User: How can a small helical binder grip a surface where nonpolar patches lie among many charged side chains? The target is an aminoglycoside phosphotransferase domain-containing protein from Actinomycetes.

Target sequence: MPSVRGVRQRPRSPRRLPRRARPDPQHRRLRDDLVVLPGLRRPECRPARRDRPAPVVNPPTERAVLRATRRCLRREALSARRVPMGRSHFVFTVELASGEHVIARITRPGRAECFAGFAYWRRQLARVGVPVPRVLSMDLTTTVLPWPIMLLEKASGDDLCNVYADLTAAEKRGVADDLLDIRDRVRSLPPGPGYGGVANYGDLRCHPHWSDVLREYFTGAIDQLTPSQRQRPAVGEIRGALRELRPEFDRIDPLPCLIDATHQNVLVHEGRVTAIVDLDEVGFGDALYPLGVARAGLLARGPEADCIEHVAAPLCVGPVRRRVFDLYSAIACLKMLAPSPLGVTGPPPVDSRIAIRLLTLLDAFAAAAAHGE

Starting 65-residue minibinder: DELLTQDDVSTIVSFYFAKLSLKNEDSDDNEEIDKIYKAFEELAKKFKGKKISLEELEKILKKII

This is the structural model for those sequences.
């Protein structure tokens, strides 16, 4: 098309009446879009209740995802393959006829707002130099699939969780330095009106205190544990530490951070971070908390988390902050023992290697948080 | 003519922000877009704990945009 309308030089022959002395065309189209959005009140667009656990559900079929991708992108797509990793959303790799690959992320209808949050935060983070995949398209009102779907460019690199053990010491240092830089860039964004994950700065459903967020994570996790797991001494130790360390939480400023997304949303290539691929929970809180989650995740899968300890060191000065860090990893272990909040995965089987490993870490971190050792 | 809660307004604004962000993925910083974001943030504060009609919300948003 000779330009969508640009048959002529833009300055000589602008479009007619509505555009004379008017804002740029993007601004005008946004107003038109807003006027025709009455469907946003439909039940499938509303957020799910935060307190209600989701049952484990079957993923959409690869064929359904392939069809949805073709419709969203208006491009030919050859195949879709489920990526069986991650706890928060169903993830598919889709091969386009061009040879390009895209990522399809799919969530429950009541959770479409987390994809809206992704689109908002991706823009904010990109403006400060955080490498987040571009959003190519989305359908949050279930018109192409009975699930919300977000289509992302496929970033290069490998999941840090999967390759960490194979990294050299120099590569681990390079990754740690990049994570430090990313944290500082995230924290350069304006402070929030409260604590916890939000879809944008106008989302006032956040908590008035950082301790409220931690308590919500703790109580939500223990409600999903088996009776035997719930009765472990670690649970009482965490509860006590949450109470005792409250003055430390009260000192936390509501600065932006990637709070409690999946513990491993980092892609790496040749010792460098290439992308942050999941923004499940962006909001405001203690920058040390996501490091506690990442530490727990690495230790659940291997013998050490030195890369994360290096990143955490500037935020973890002194014995009281060390207890806080250990408390955060203990809470993370509890959450990883629970089913995923969106029902993508169930809890690890109680006799599995992962569940046993997580319980060992939970006990160690909870004791350290409670006793300072 | 159902009234919108603060949660409903927050959700509508979130979906609008997502649409705005998606349409401007390739744009450099756009001061006009930032003004729209800021105006929606102030709208959320104004209606904290209140209910409004969809018609009233549309009228307010037309003034912002």
């Amino acid at each position: 098309m000779p330009s969508v309308r640009g048959v002529r030089q833009r300055p000589r022959s602008p479009r007619r009446l509505p555009r004379r002395a008017r804002p740029d065309p993007q601004h005008r189209r946004l107003r038109d879009d807003l006027v025709v959005l009455p469907g946003l009140r439909r039940p499938e667009c509303r957020p799910a209740r935060r307190d209600r656990p989701a049952p484990v559900v079957n993923p959409p079929t690869e064929r359904a995802v392939l069809r949805a991708t073709r419709r969203c992108l208006r491009r030919e797509a050859l195949s879709a393959r489920r990526v069986p990793m991650g706890r928060s959303h169903f993830v598919f790799t889709v091969e386009l006829a061009s040879g390009e690959h895209v990522i399809a992320r799919i969530t429950r209808p009541g959770r479409a707002e987390c994809f809206a949050g992704f689109a908002y935060w991706r823009r904010q983070l990109a403006r400060v130099g955080v490498p987040v995949p571009r959003v190519l398209s989305m359908d949050l009102t279930t018109t192409v699939l009975p699930w919300p779907i977000m289509l992302l460019e496929k970033a290069s690199g490998d999941d840090l969780c999967n390759v960490y053990a194979d990294l050299t010491a120099a590569e681990k240092r390079g990754v740690a330095d990049d994570l430090l830089d990313i944290r500082d860039r995230v924290r350069s964004l304006p402070p929030g009106p409260g604590y916890g994950g939000v879809a944008n700065y106008g989302d006032l459903r956040c908590h008035p205190h950082w301790s409220d967020v931690l308590r919500e994570y703790f109580t939500g996790a223990i409600d999903q544990l088996t009776p035997s797991q719930r009765q472990r001494p670690a649970v009482g130790e965490i509860r006590g530490a949450l109470r005792e360390l409250r003055p430390e939480f009260d000192r936390i400023d509501p600065l932006p951070c990637l709070i409690d997304a999946t513990h491993q949303n980092v892609l790496v290539h040749e010792g460098r971070v290439t992308a942050i691929v999941d923004l499940d929970e962006v909001g405001f809180g203690d920058a040390l908390y996501p490091l506690g989650v990442a530490r727990a995740g690495l230790l659940a899968r291997g013998p050490e988390a030195d890369c994360i300890e290096h990143v955490a060191a500037p935020l973890c000065v002194g014995p009281v902050r060390r207890r806080v860090f250990d408390l955060y990893s203990a809470i993370a272990c509890l959450k990883m023992l629970a089913p995923s909040p969106l029902g993508v995965t169930g809890p690890p089987p109680v006799d599995s290697r992962i569940a046993i490993r997580l319980l060992t870490l939970l006990d160690a971190f909870a004791a350290a948080a409670a006793h300072g050792e | 003519d159902e009234l919108l809660t603060q949660d409903d307004v927050s959700t509508i604004v979130s979906f609008y922000f997502a649409k705005l962000s998606l349409k401007n993925e390739d744009s450099d910083d756009n001061e006009e877009i930032d003004k729209i974001y800021k105006a929606f943030e102030e709208l959320a504060k104004k209606f904290k704990g209140k209910k409004i009609s969809l018609e009233e919300l549309e009228k307010i948003l037309k003034k912002i945009i």

Model: It has to cover those patches without burying charges that lack a partner. Every structure and binding outcome discussed here is computed rather than measured.

User: In which direction does Gln6Asn, in the binder's first helix, push binding?

Model: Upward, by prediction, so the mutation is kept. Gln6 only grazes target Leu204, whereas the shorter asparagine rests against it. The binder shifts, bringing its Val9 onto that leucine and its Ser10 into a hydrogen bond with the leucine's backbone. These gains may outweigh contacts lost with target Arg123, Asn200 and Gly202.

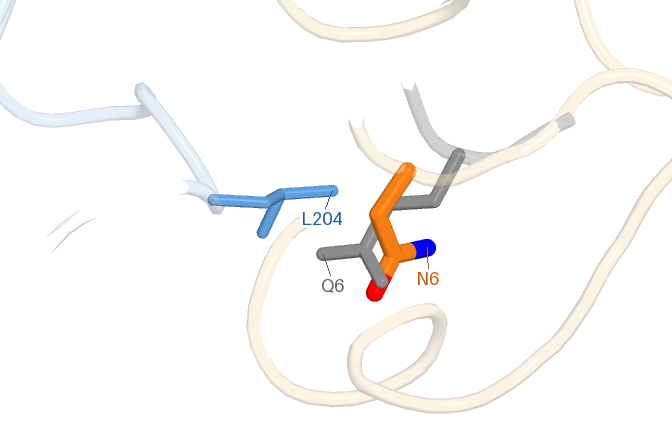
Gln6Asn beside target Leu204, with the old side chain gray, the new one orange and the target blue. The close-ups each come from a single predicted structure, whose polar contacts are dashed; the text counts only contacts that most of the models share.

User: Does adding Leu22Tyr, farther along that helix, reduce affinity?

Model: No, predicted affinity increases, and this candidate becomes the best design so far. Leucine lies against target Val135 and Ser137. In an adjusted pose, tyrosine also reaches Leu136 and Met138, so its broad ring probably covers this strand better.

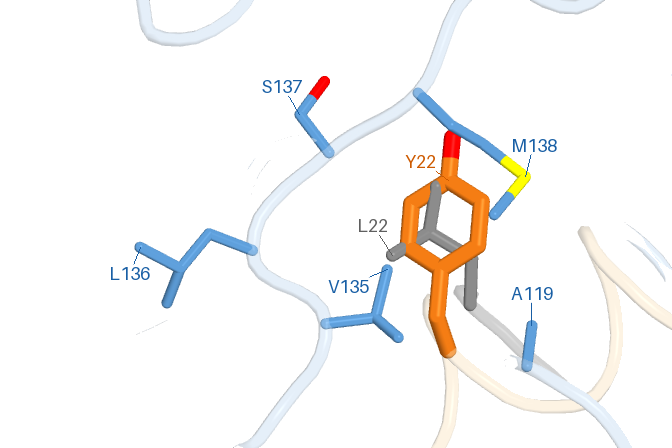
Leu22Tyr with target Val135, Leu136, Ser137 and Met138.

User: True or false: relative to the best design so far, Glu25Phe in the following loop would favor binding.

Model: False; it is predicted to disfavor binding strongly, so Glu25 stays. Glutamate forms salt bridges with target Arg122 and Arg134, while phenylalanine merely brushes Arg122 and Val135. The binder also moves, and its Ser21 and Asn24 lose contacts with target Arg123. A neutral ring apparently cannot replace the charge pairing.

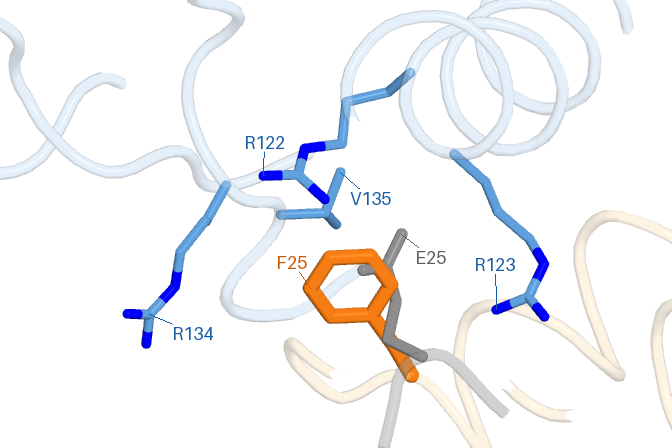
Glu25Phe with target Arg122, Arg123, Arg134 and Val135.

User: Which way does Phe17Met, in the first helix, move binding?

Model: Upward in the model, and it is carried forward. Both side chains sit against target Tyr120 and Asn200, so those contacts do not explain the gain. Flexible methionine may let the binder settle differently: its Glu2 gains a salt bridge to target Arg46, its Ser10 a hydrogen bond to target Arg205, and its Tyr16 trades target Asp33 for Leu37.

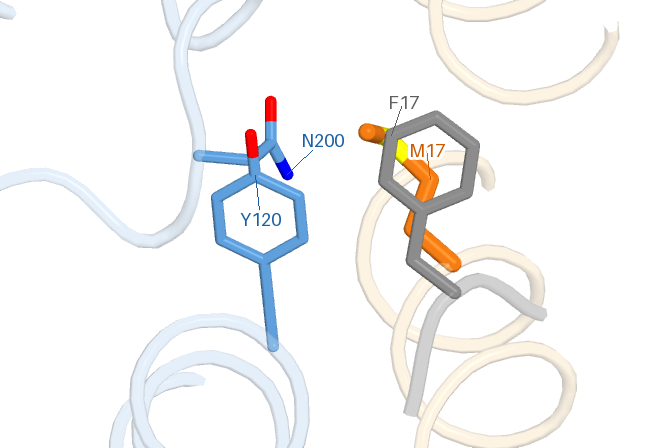
Phe17Met with target Tyr120 and Asn200.

User: Does Ser21Trp, one turn along, reduce affinity?

Model: Yes, computed affinity falls sharply, and serine is retained. Serine fits against target Arg123, whereas tryptophan lies on Ala119. The pose changes, breaking the binder's Glu2 salt bridge and its Ser10 bond to target Arg205. The bulky ring probably cannot fit without displacing the helix.

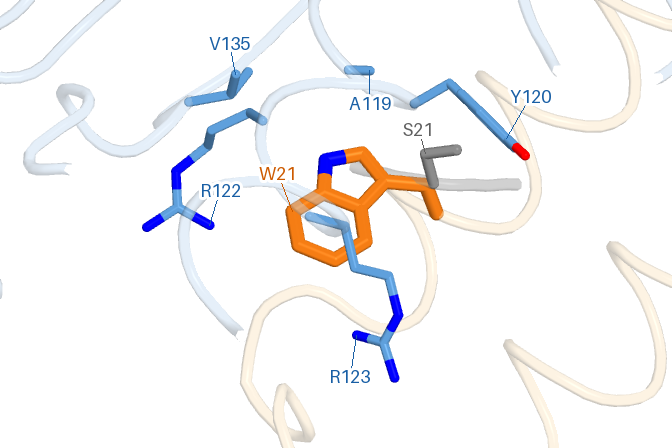
Ser21Trp with target Ala119, Tyr120, Arg122 and Arg123.

User: True or false: Ile65Leu, at the binder's C-terminus, would favor binding.

Model: False; predicted binding is about the same, so Ile65 remains. Both isomers lean on target Arg31 and Leu34 and make a backbone hydrogen bond to Arg31. An added backbone bond to target His27 brings no evident benefit.

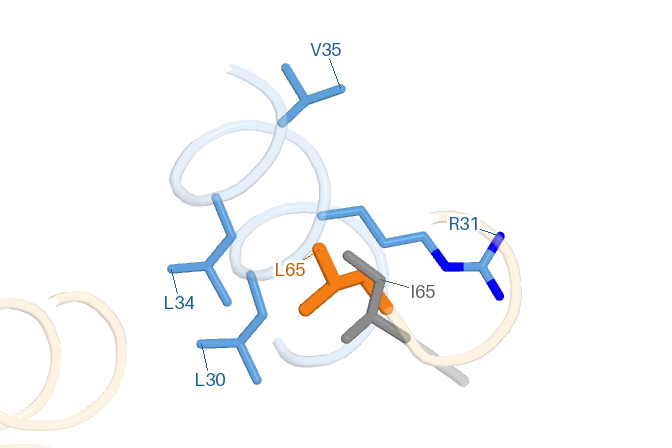
Ile65Leu with target Leu30, Arg31, Leu34 and Val35.

User: In which direction does Glu25Arg push binding?

Model: Downward, by prediction, and it is dropped. Arginine touches target Val135 and hydrogen bonds to the backbone of Val135 and Leu136, but the salt bridge to Arg122 disappears and the binder shifts. Together with the phenylalanine result, this suggests that the negative charge matters here.

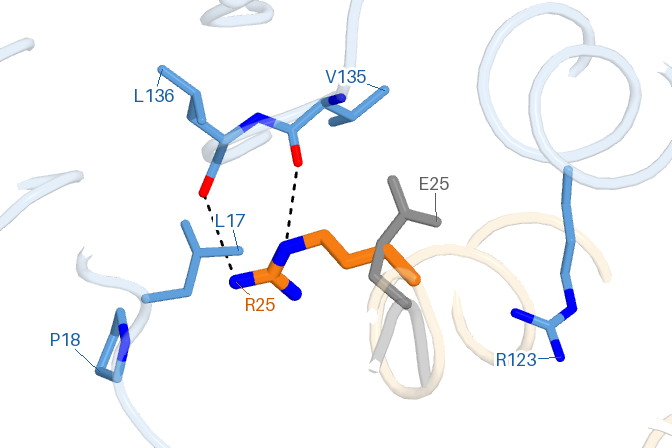
Glu25Arg, with the old binder laid onto the new pose, near target Arg123, Val135 and Leu136.

User: Does Asp1Ala, at the binder's N-terminus, cost affinity?

Model: No, modelled affinity seems steady, and Asp1 stays. The pose moves, but neither residue has a lasting contact with the target, which may be why removing this charge matters little.

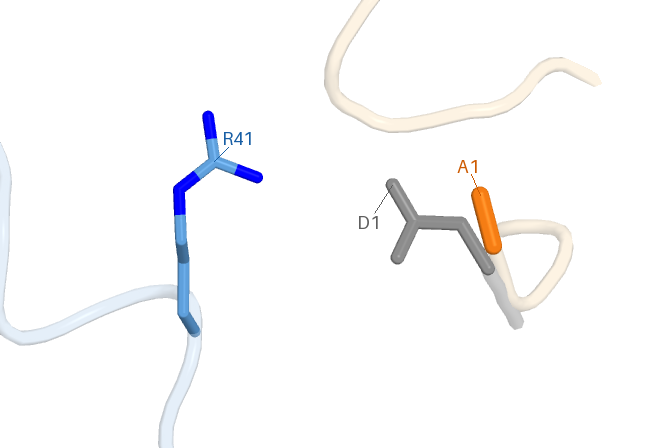
Asp1Ala with target Arg41.

User: True or false: Lys19Ala, in the first helix, would help binding.

Model: False; binding is expected to be essentially unaffected, and lysine is kept. It lies along target Asp33 and Leu34 and hydrogen bonds to the Asp33 backbone, while alanine hardly reaches Leu34. Those contacts seem dispensable, perhaps because immobilizing and desolvating a lysine offsets their value.

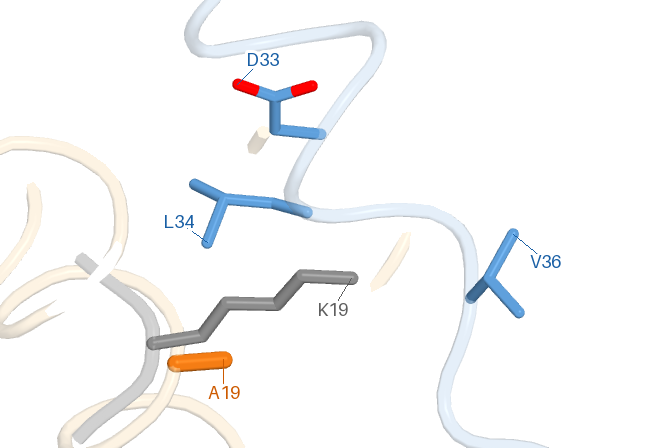
Lys19Ala with target Asp33, Leu34 and Val36.

User: Where does Asn30Tyr, in the second helix, take binding?

Model: Nowhere; the prediction stays put, and so does Asn30. Tyrosine preserves the contact with target Arg127 but gives up asparagine's hydrogen bond to Arg123. The larger ring finds no new partner.

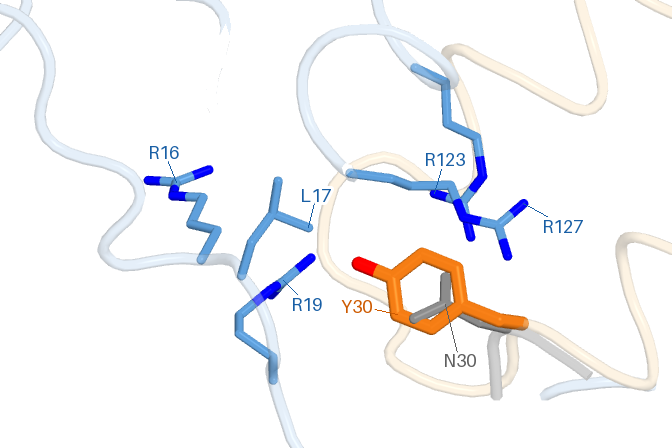
Asn30Tyr with target residues including Arg123 and Arg127.

User: Does Lys62Glu, in the third helix, reduce affinity?

Model: No, computed affinity holds level, and the mutation is not adopted. Either side chain only skims target Val35, so the charge reversal probably lies too far toward the rim to count.

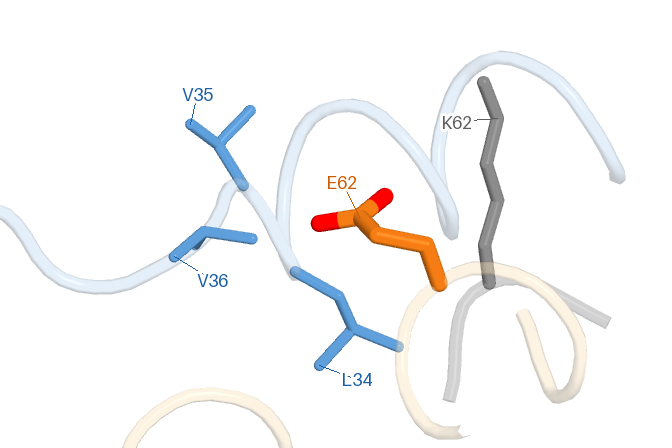
Lys62Glu with target Leu34, Val35 and Val36.

User: True or false: Asp7Glu, in the first helix, would favor binding.

Model: False; little change is predicted, and Asp7 remains. Aspartate rests on target Arg205, while the longer glutamate just brushes Pro47. Binder Ser10 also loses its hydrogen bond to that arginine, suggesting that neither contact is essential.

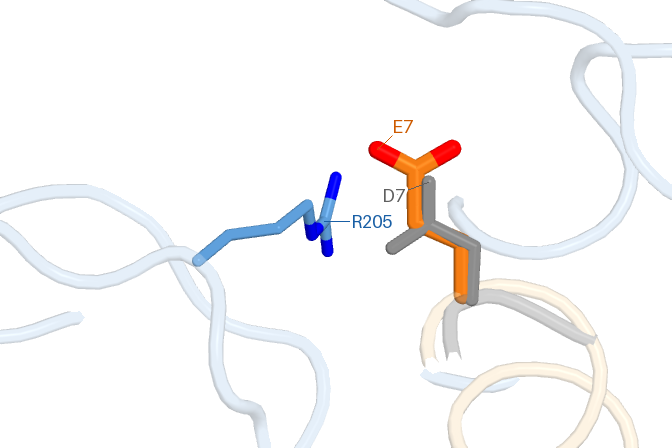
Asp7Glu with target Arg205.

User: Which way does Met17His push binding?

Model: Neither way in the model, so methionine stays. Histidine keeps the contact with target Asn200 and loses the one with Tyr120 at no apparent cost. Since both residues are smaller than phenylalanine, size may matter more here than hydrophobicity.

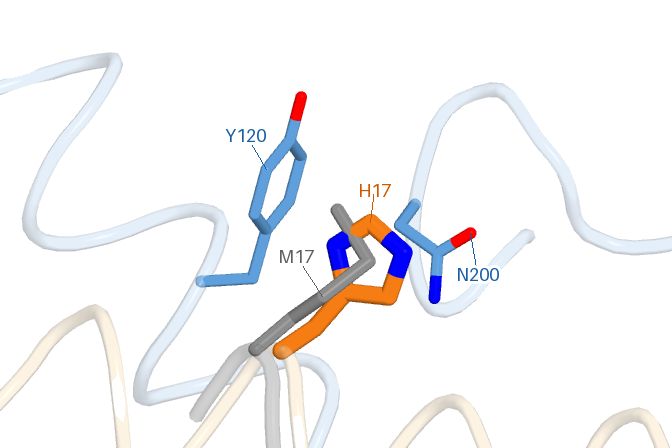
Met17His with target Tyr120 and Asn200.

User: Does Ser14Tyr, in the middle of the first helix, reduce affinity?

Model: Yes, predicted affinity decreases, and this candidate is set aside. Serine sits lightly among target Glu113, Ala116, Ala199 and Asn200. Tyrosine presses on Ala199, Asn200 and Asp203, but binder Phe15 loses target Ala116 and binder Ser10 loses its bond to target Arg205. The extra bulk may gain loop contacts at the expense of neighboring packing.

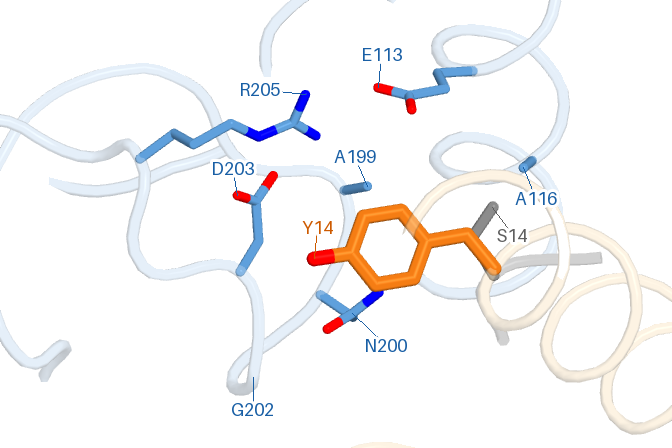
Ser14Tyr with target Glu113, Ala116, Ala199, Asn200 and Asp203.

User: Which design comes out best overall?

Model: The one combining Gln6Asn, Phe17Met and Leu22Tyr. It is predicted to bind far better than the start, with a confidently modelled interface.

Its sequence: DELLTNDDVSTIVSFYMAKLSYKNEDSDDNEEIDKIYKAFEELAKKFKGKKISLEELEKILKKII

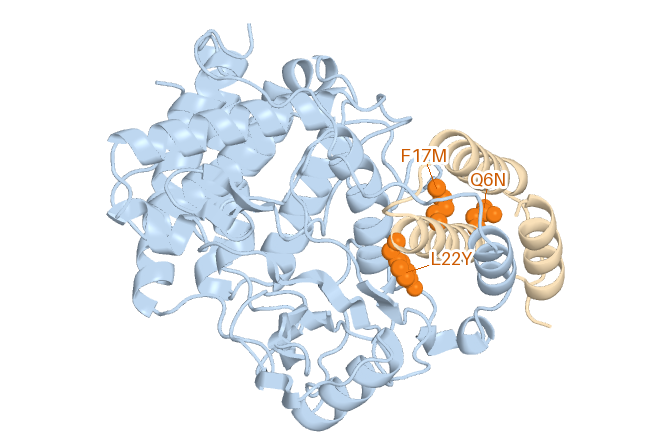
The whole final complex, with the target pale blue, the binder pale orange and the side chains that differ from the start as orange spheres.

User: What does this target want from a binder?

Model: The predictions favor a first helix that carries much of the packing, with tyrosine at 22 across the target strand around Ser137, methionine or histidine at 17, and asparagine over glutamine at 6. In the following loop, they favor glutamate at 25, facing target Arg122.

Other modelled contacts are untested by mutation. Binder Phe15 covers a largely nonpolar patch including target Leu40, Ala112, Ala116 and Leu140, and binder Tyr37 meets target Tyr120. The binder's Glu2, Asp26, Asp34 and Glu58 pair with target Arg46, Arg134, Arg127 and Arg41, respectively.

Binder positions 1, 7, 19, 30, 62 and 65 tolerate the substitutions tried, without gain. The predictions argue against replacing the small serines at 14 and 21 with large aromatics, and against trading the acid at 25 for an aromatic or positive side chain.